Design review of a minibinder against a Pandoraea heavy metal transporter

The target is a heavy metal transporter from Pandoraea, possibly a single domain of it.

Target sequence: MIGSRQKGYRSSGSPPDSPNLEPVGQLLKEYIMQVQVEGMSCGHCVKAVTRAITERDAAAKVNVDLGAGRVDVDSRLSPAEVTAAIADAGYTVKGTN

Starting binder sequence: SVDEVIRIIEEILREANIEDEDARNRARRAIALRRSGASDEEVYKAARQFAYAFFAVIDDGDLPPGVDPAVQRAKAERIMEIIRNR

A model of the two together, with the target as the first chain:
Amino acid sequence: MIGSRQKGYRSSGSPPDSPNLEPVGQLLKEYIMQVQVEGMSCGHCVKAVTRAITERDAAAKVNVDLGAGRVDVDSRLSPAEVTAAIADAGYTVKGTN
Amino acid sequence: SVDEVIRIIEEILREANIEDEDARNRARRAIALRRSGASDEEVYKAARQFAYAFFAVIDDGDLPPGVDPAVQRAKAERIMEIIRNR
């Protein structure tokens, strides 16, 4: 019944030849929000940002790249909601993509 | 109320001996805003920012020896509860 929906999600639509380990940041971008954030200079900010997002979506997957100042978010939240969550934690969002 | 939130922040500063400079600065900012007569909303915003930083300090295990993280977490949770219910 629900197996032939739209093409928006293709979590396992790749050919079965073998799993590919492609560069993930560029190929997965369409489903993962990338947020550029200023002010993440300490080791505690990873958990502060993660908590702010997961309080709004407990199933969210959050990766923080401190060196790049980037937060990658896979969540049901909109980009605006993610931006607001990060700002509520006291960090400045410089852009989303 | 903002006064209750500030009272809790002051209690945390006395009891937790926070070593993290960012968390301490956020606590001091919230207190200073209240003392200067800033609006309730500005005080709540600063307090929320303190609470997120303080949760992270606790979650990383970075409270000094002799400070009970469960006690301090409960205070931070109370701050967030007051803000949500305002």
């Amino acid at each position: 019944m629900i197996g032939s929906r739209q093409k928006g999600y293709r979590s396992s639509g790749s050919p079965p030849d073998s799993p590919n380990l492609e560069p993930v940041g560029q190929l997965l971008k369409e489903y993962i929000m990338q947020v550029q954030v200023e002010g993440m200079s300490c080791g505690h900010c990873v958990k502060a940002v993660t908590r702010a997002i997961t309080e709004r979506d407990a199933a969210a997957k959050v990766n923080v790249d401190l060196g790049a100042g980037r937060v990658d978010v896979d969540s049901r939240l909109s980009p605006a909601e993610v931006t607001a969550a990060i700002a509520d934690a006291g960090y400045t969002v410089k852009g989303t993509n | 109320s903002v006064d209750e939130v500030i009272r809790i922040i002051e209690e945390i500063l006395r009891e937790a001996n926070i070593e993290d400079e960012d968390a301490r600065n956020r606590a001091r900012r919230a207190i200073a805003l209240r003392r200067s007569g800033a609006s309730d909303e500005e005080v709540y915003k600063a307090a929320r920012q303190f609470a997120y930083a303080f949760f992270a300090v606790i979650d990383d295990g970075d409270l000094p020896p002799g400070v009970d993280p469960a006690v301090q977490r409960a205070k931070a949770e109370r701050i967030m509860e007051i803000i949500r219910n305002r």

All structures and outcomes described here are computed predictions, not laboratory measurements.

The first variant is R48Y+Y52W+F55E+R73S. In the starting design, the initial reference, binder R48 forms a salt bridge with target D88. Binder Y52 lies against target R51, A52, E55, D88 and A89 and hydrogen bonds to E55, while binder F55 touches target R51 and binder R73 sits near that same positive charge. The calculation strongly disfavors the variant. It yields no reliable binding geometry, and although losing a salt bridge while adding carboxylate and aromatic bulk could be costly, the damage cannot be assigned to one substitution.

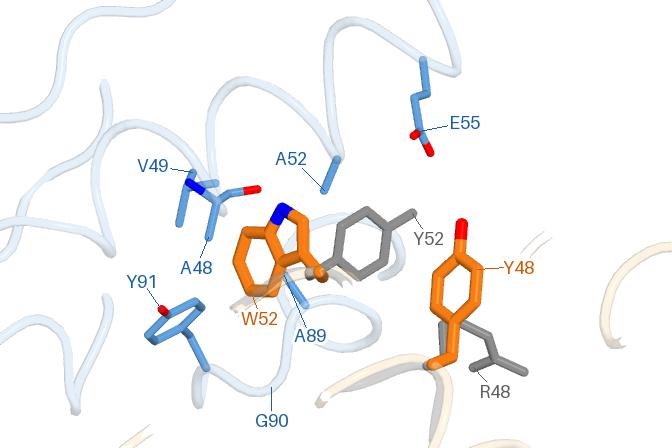
Y52W and R48Y are overlaid on the reference pose near target A52, E55, A89 and G90, with old side chains gray, new ones orange and target residues blue. In every panel, a dashed line is a polar contact in that particular model; the description keeps to bonds found in a majority of the models.

A56Q changes a binder alanine in helix 3 that nestles against target H44, K47 and A48. This variant is expected to be a much weaker binder, and it cannot be placed with confidence. The likely reason is steric: a methyl group lets the two helices approach closely, whereas glutamine needs room and hydrogen-bonding partners.

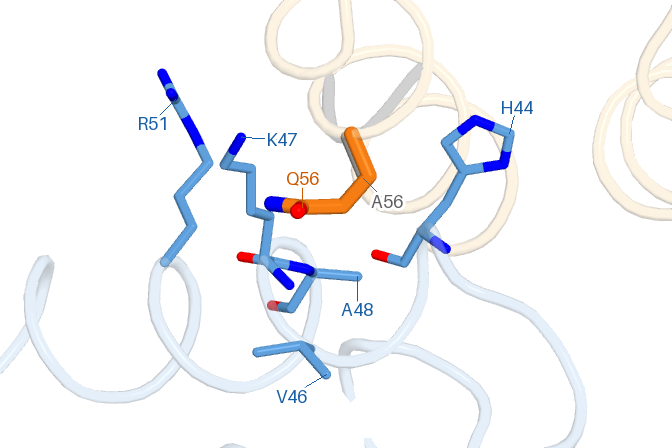
A56Q is overlaid on the reference pose beside target H44, K47 and A48.

Y52T replaces the binder tyrosine that spans target R51, A52, E55, D88 and A89. The substitution is computed to be unfavorable, leaving the pose uncertain. Threonine keeps a hydroxyl, but it is probably too short to cover that surface or reach target E55.

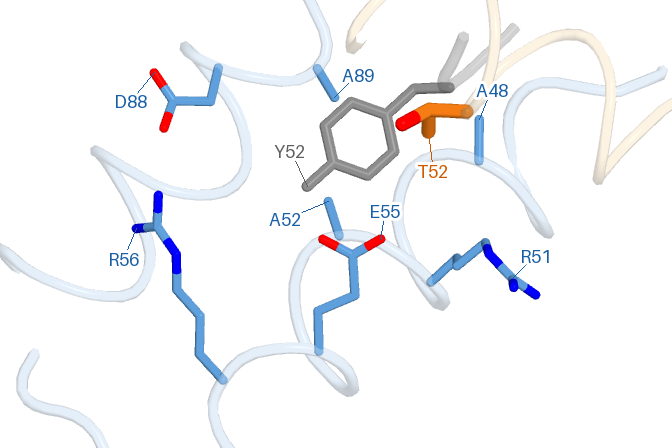
Y52T is shown with target R51, A52, E55, D88 and A89.

Y52F+F55W removes the binder hydroxyl that bonds to target E55 and enlarges the ring resting on target R51. The pair is expected to reduce affinity. No dependable pose emerges, so the missing hydrogen bond and the bulkier indole both remain possible causes.

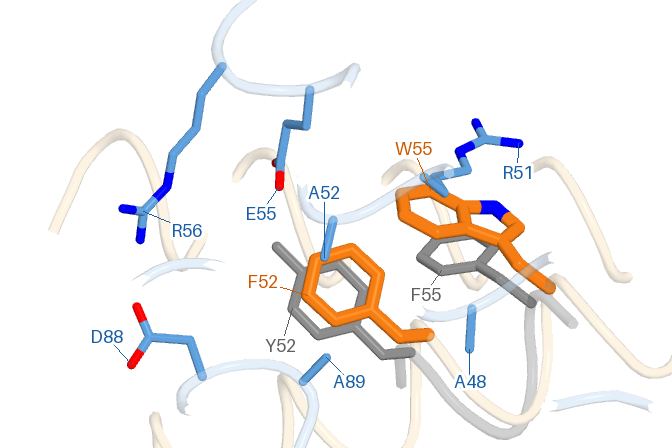
Y52F and F55W are shown with target R51, A52, E55 and A89.

F55E, now alone, puts a carboxylate where the binder's phenylalanine meets target R51. The calculation disfavors it and settles on no clear arrangement of the complex. Glutamate might seem a natural partner for arginine, but binder D59 already pairs with this one. Position 55 may be more useful as nonpolar cover for the arginine side chain.

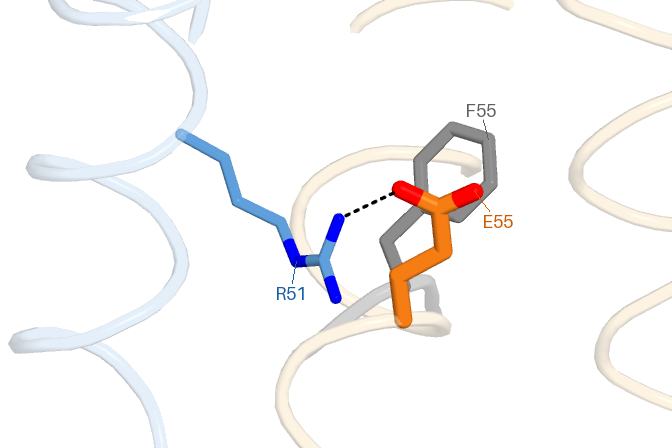
F55E is shown beside target R51.

D20S+Y52F alters a binder loop aspartate that touches and hydrogen bonds to target H44, and again removes the tyrosine's bond to target E55. A weaker binder is expected, with no trustworthy pose to inspect. Either polar interaction could matter. Y52F is now common to two disfavored variants, which suggests a role for the hydroxyl without isolating it.

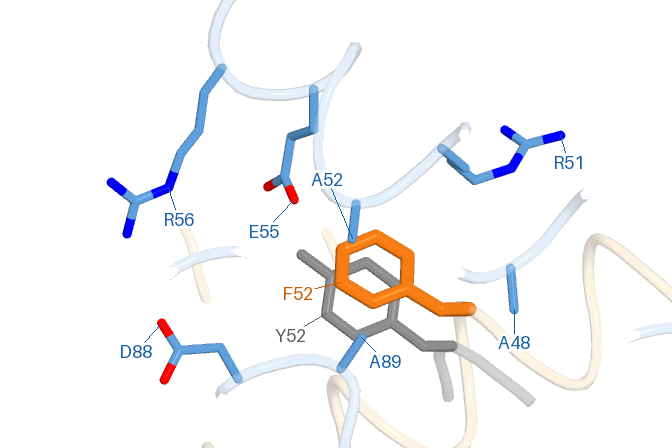
Y52F is shown among target A48, R51, A52, E55 and A89.

In A53F+F55M+V71E+N85S, only binder F55, against target R51, has a steady target contact to begin with. The combination is computed to be unfavorable. Its placement is unresolved, and the contacts do not reveal which substitution is responsible.

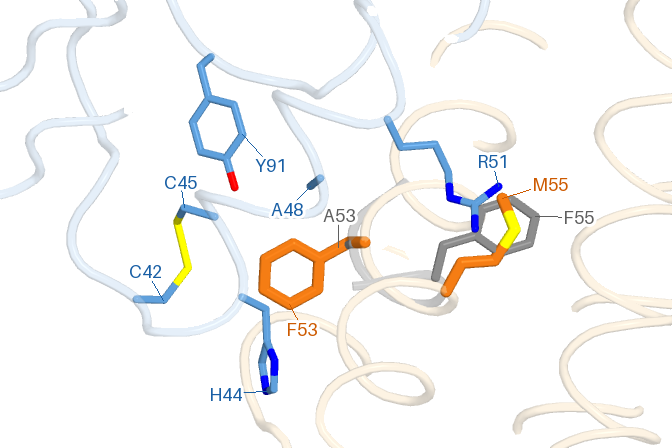
A53F and F55M are shown with target H44, C45, A48, R51 and Y91.

F55Y+D60L adds a hydroxyl to the binder ring on target R51 and replaces an aspartate that touches target H44 and forms a salt bridge with K47. Predicted affinity is essentially unchanged. Binder Y55 still meets target R51, and L60 lies against target G43, H44 and K47. Elsewhere, binder A56 loses contact with target K47 and A48, and binder D59 loses its backbone hydrogen bond to K47. The new nonpolar contact may roughly offset these losses, and the D60 salt bridge appears dispensable. The starting design remains the reference.

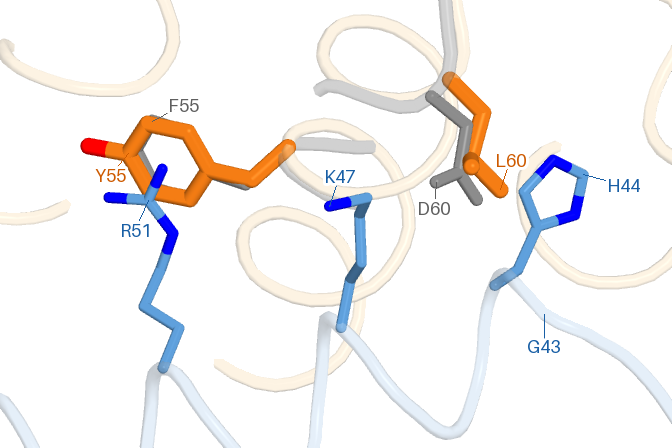
D60L and F55Y are shown with target G43, H44, K47 and R51.

D60W exchanges that same binder aspartate, beside target H44 and K47, for the largest aromatic side chain. It is expected to reduce affinity, and the binding mode becomes uncertain. Because leucine is tolerated in the previous pair, a poor fit of the rigid ring is a more plausible explanation than lost charge alone.

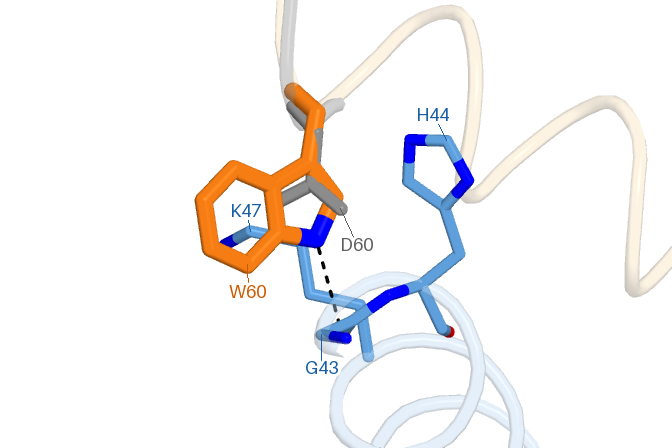
D60W is shown with target G43, H44 and K47.

D60H places a smaller, polar ring at the binder position facing target H44 and K47. This substitution is disfavored by the calculation. With no reliable pose, the reason is tentative, but histidine may give up the salt bridge without fitting well enough to compensate.

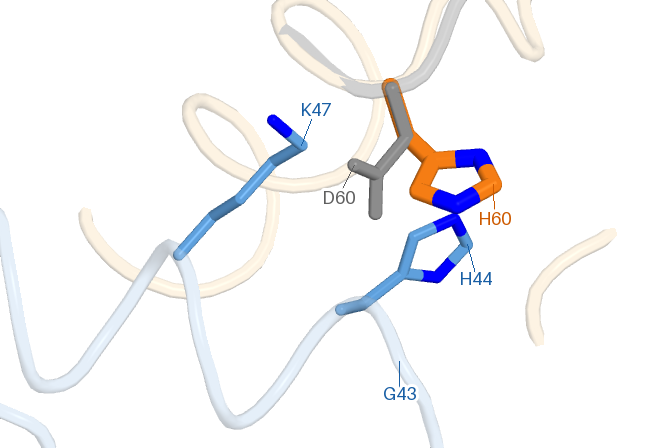
D60H is shown next to target G43, H44 and K47.

Q49F changes a glutamine in binder helix 3 that rests on target G90. The variant is expected to enhance affinity. The phenyl ring extends across target D88, A89 and G90, although binder D59 loses its backbone hydrogen bond to target K47. Alanine and glycine leave the target backbone accessible, and a flat ring probably benefits from covering it. Q49F is carried forward as the new reference.

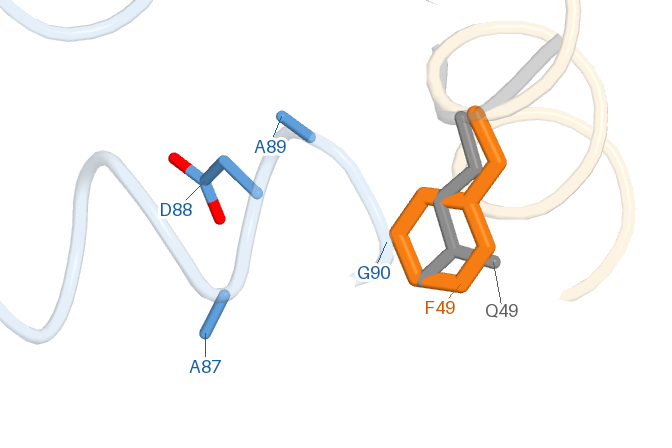
Q49F is shown against target A87, D88, A89 and G90.

F55L+D60S shrinks two binder side chains. In the current reference, F55 touches target R51, while D60 hydrogen bonds to target H44 and forms a salt bridge with K47. The calculation favors the pair. Binder L55 preserves the contact with target R51, and S60 simply touches target K47, without either of the aspartate's polar interactions. Smaller side chains may let the helix seat more comfortably, but the contacts do not explain the gain and neither substitution is isolated. Both join Q49F in the reference.

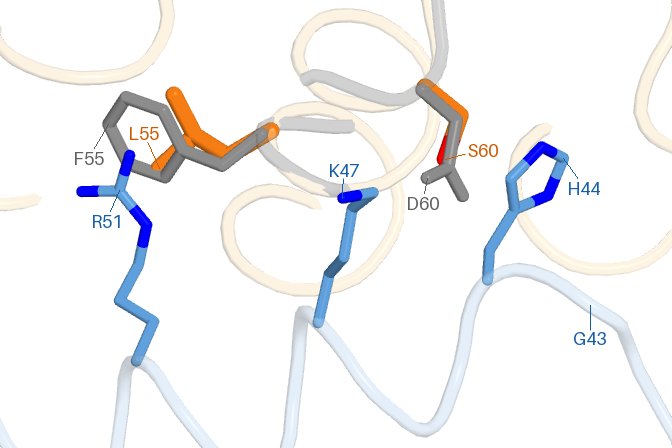
D60S and F55L are shown with target G43, H44, K47 and R51.

Y52F+L55I+S60K+E77F changes the binder tyrosine bonded to target E55, the leucine on target R51 and the serine touching target K47. It also replaces binder E77 in helix 4, which forms a salt bridge with target R51 in this reference. The result is computed to be highly unfavorable, and no convincing pose is found. Losing the hydrogen bond and salt bridge while bringing a lysine toward target K47 offers several possible causes, which cannot be separated.

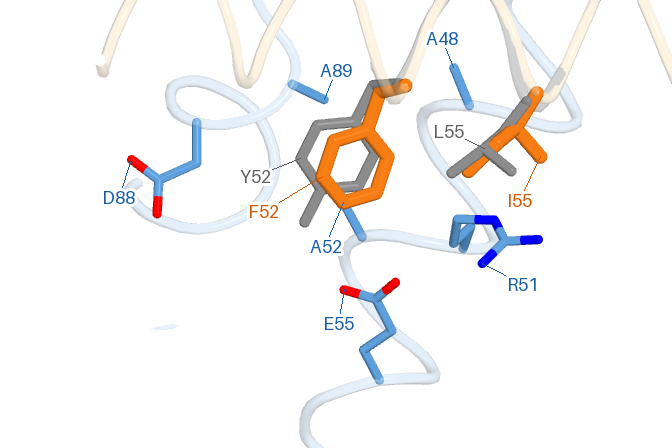
Y52F and L55I are overlaid on the reference pose near target R51, A52, E55 and A89.

R48K+F49Q+A51R+A53M changes four residues in binder helix 3. Beforehand, R48 pairs with target D88, F49 covers target D88, A89 and G90, and neither alanine has a steady target contact. This variant is expected to be a much stronger binder. Binder K48 retains the salt bridge to target D88. The restored Q49 touches target G90, hydrogen bonds to the backbone of target A87 and makes a backbone-to-backbone hydrogen bond with D88. The new binder R51 forms a salt bridge with target E55, despite lying near the target's own R51, and binder M53 reaches target H44.

Other contacts shift too. Binder R26 gains a hydrogen bond to target Y91, binder E77 comes near the like charge of target E55, and binder S60 and D62 no longer rest closely on target K47 and H44, respectively. The gain plausibly comes from recruiting two unused positions and adding hydrogen bonds around the target loop, though no substitution can take sole credit. All four are carried forward, so the reference now has glutamine at position 49 again, together with L55 and S60.

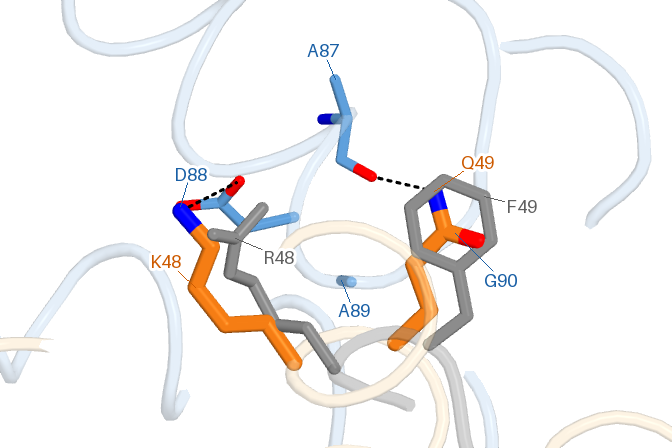
F49Q and R48K are shown with target A87, D88, A89 and G90.

R51N replaces the binder arginine that pairs with target E55 and sits close to target R51. Affinity is expected to fall. The asparagine makes no steady target contact, and binder Q49 loses its backbone-to-backbone bond with target D88. Binder D62 regains close contact with target H44, and binder E77 is no longer near target E55. The arginine's long reach to target E55 therefore seems to be worth more than the nearby repulsion costs, and it stays in the reference.

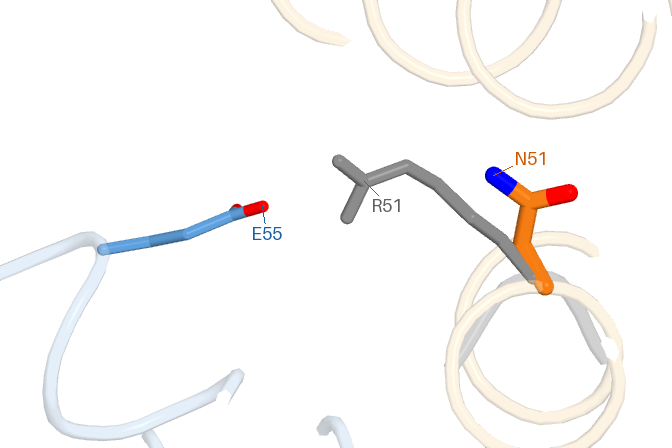
R51N is shown with target E55.

D20S+L55Y+S60P+E77K changes the binder aspartate bonded to target H44, the leucine on target R51, a serine that only grazes target H44 and K47, and the glutamate that pairs with target R51 near E55. The calculation strongly disfavors this combination and cannot position it reliably. Proline may disturb helix 3, lysine reverses the charge facing target R51, and serine may not reach target H44, but their separate effects are unknown.

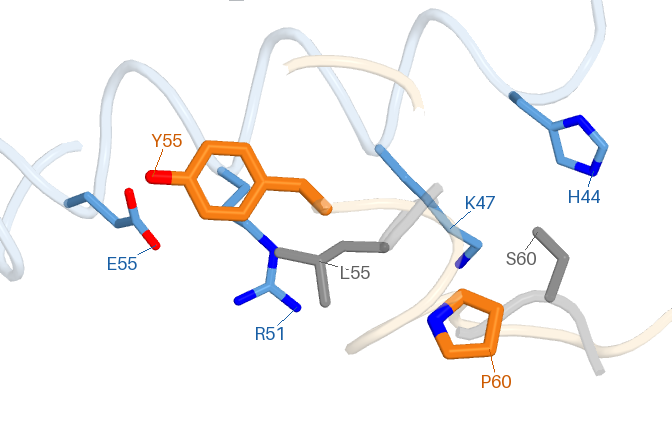
L55Y and S60P are overlaid on the reference pose near target H44, K47, R51 and E55.

The best design overall is the reference produced by R48K+F49Q+A51R+A53M. It differs from the start by R48K+A51R+A53M+F55L+D60S, has a confidently modelled interface and is expected to be a much stronger binder than the starting design.

Final binder sequence: SVDEVIRIIEEILREANIEDEDARNRARRAIALRRSGASDEEVYKAAKQFRYMFLAVIDSGDLPPGVDPAVQRAKAERIMEIIRNR

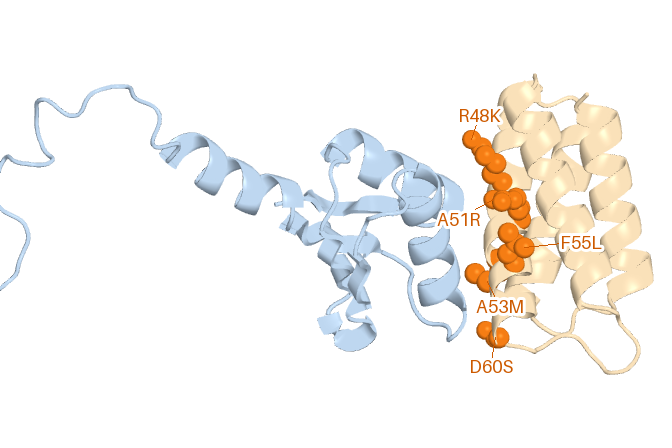
The final complex is shown with the target pale blue, the binder pale orange and the side chains that differ from the start as orange spheres.

For this target, the predictions favor an interface carried by binder helix 3, with alanine at position 56 against target H44, K47 and A48, tyrosine at 52 spanning the two target helices and bonding to E55, and a long positive side chain at 51 reaching target E55. Single substitutions support each of these choices. Evidence for the surrounding positions comes mostly from combinations and modelled contacts. Target D88 pairs with a positive residue at binder 48, and the target's A87 to Y91 segment takes hydrogen bonds from binder Q49 and R26, with phenylalanine at 49 favored in an earlier background. Target H44 receives nonpolar contact from binder M53 and V57 and hydrogen bonds from D20 and D62. Target R51 is met by a nonpolar residue such as leucine at binder 55 and by the carboxylates of binder D59 and E77, while serine suffices at binder 60.

On the binder, the predictions argue against a larger residue such as glutamine at 56, shortening Y52 or R51, glutamate at 55, and tryptophan or histidine at 60. Every variant that removes the Y52 hydroxyl or replaces D20 or E77 is also disfavored, although those changes are never isolated.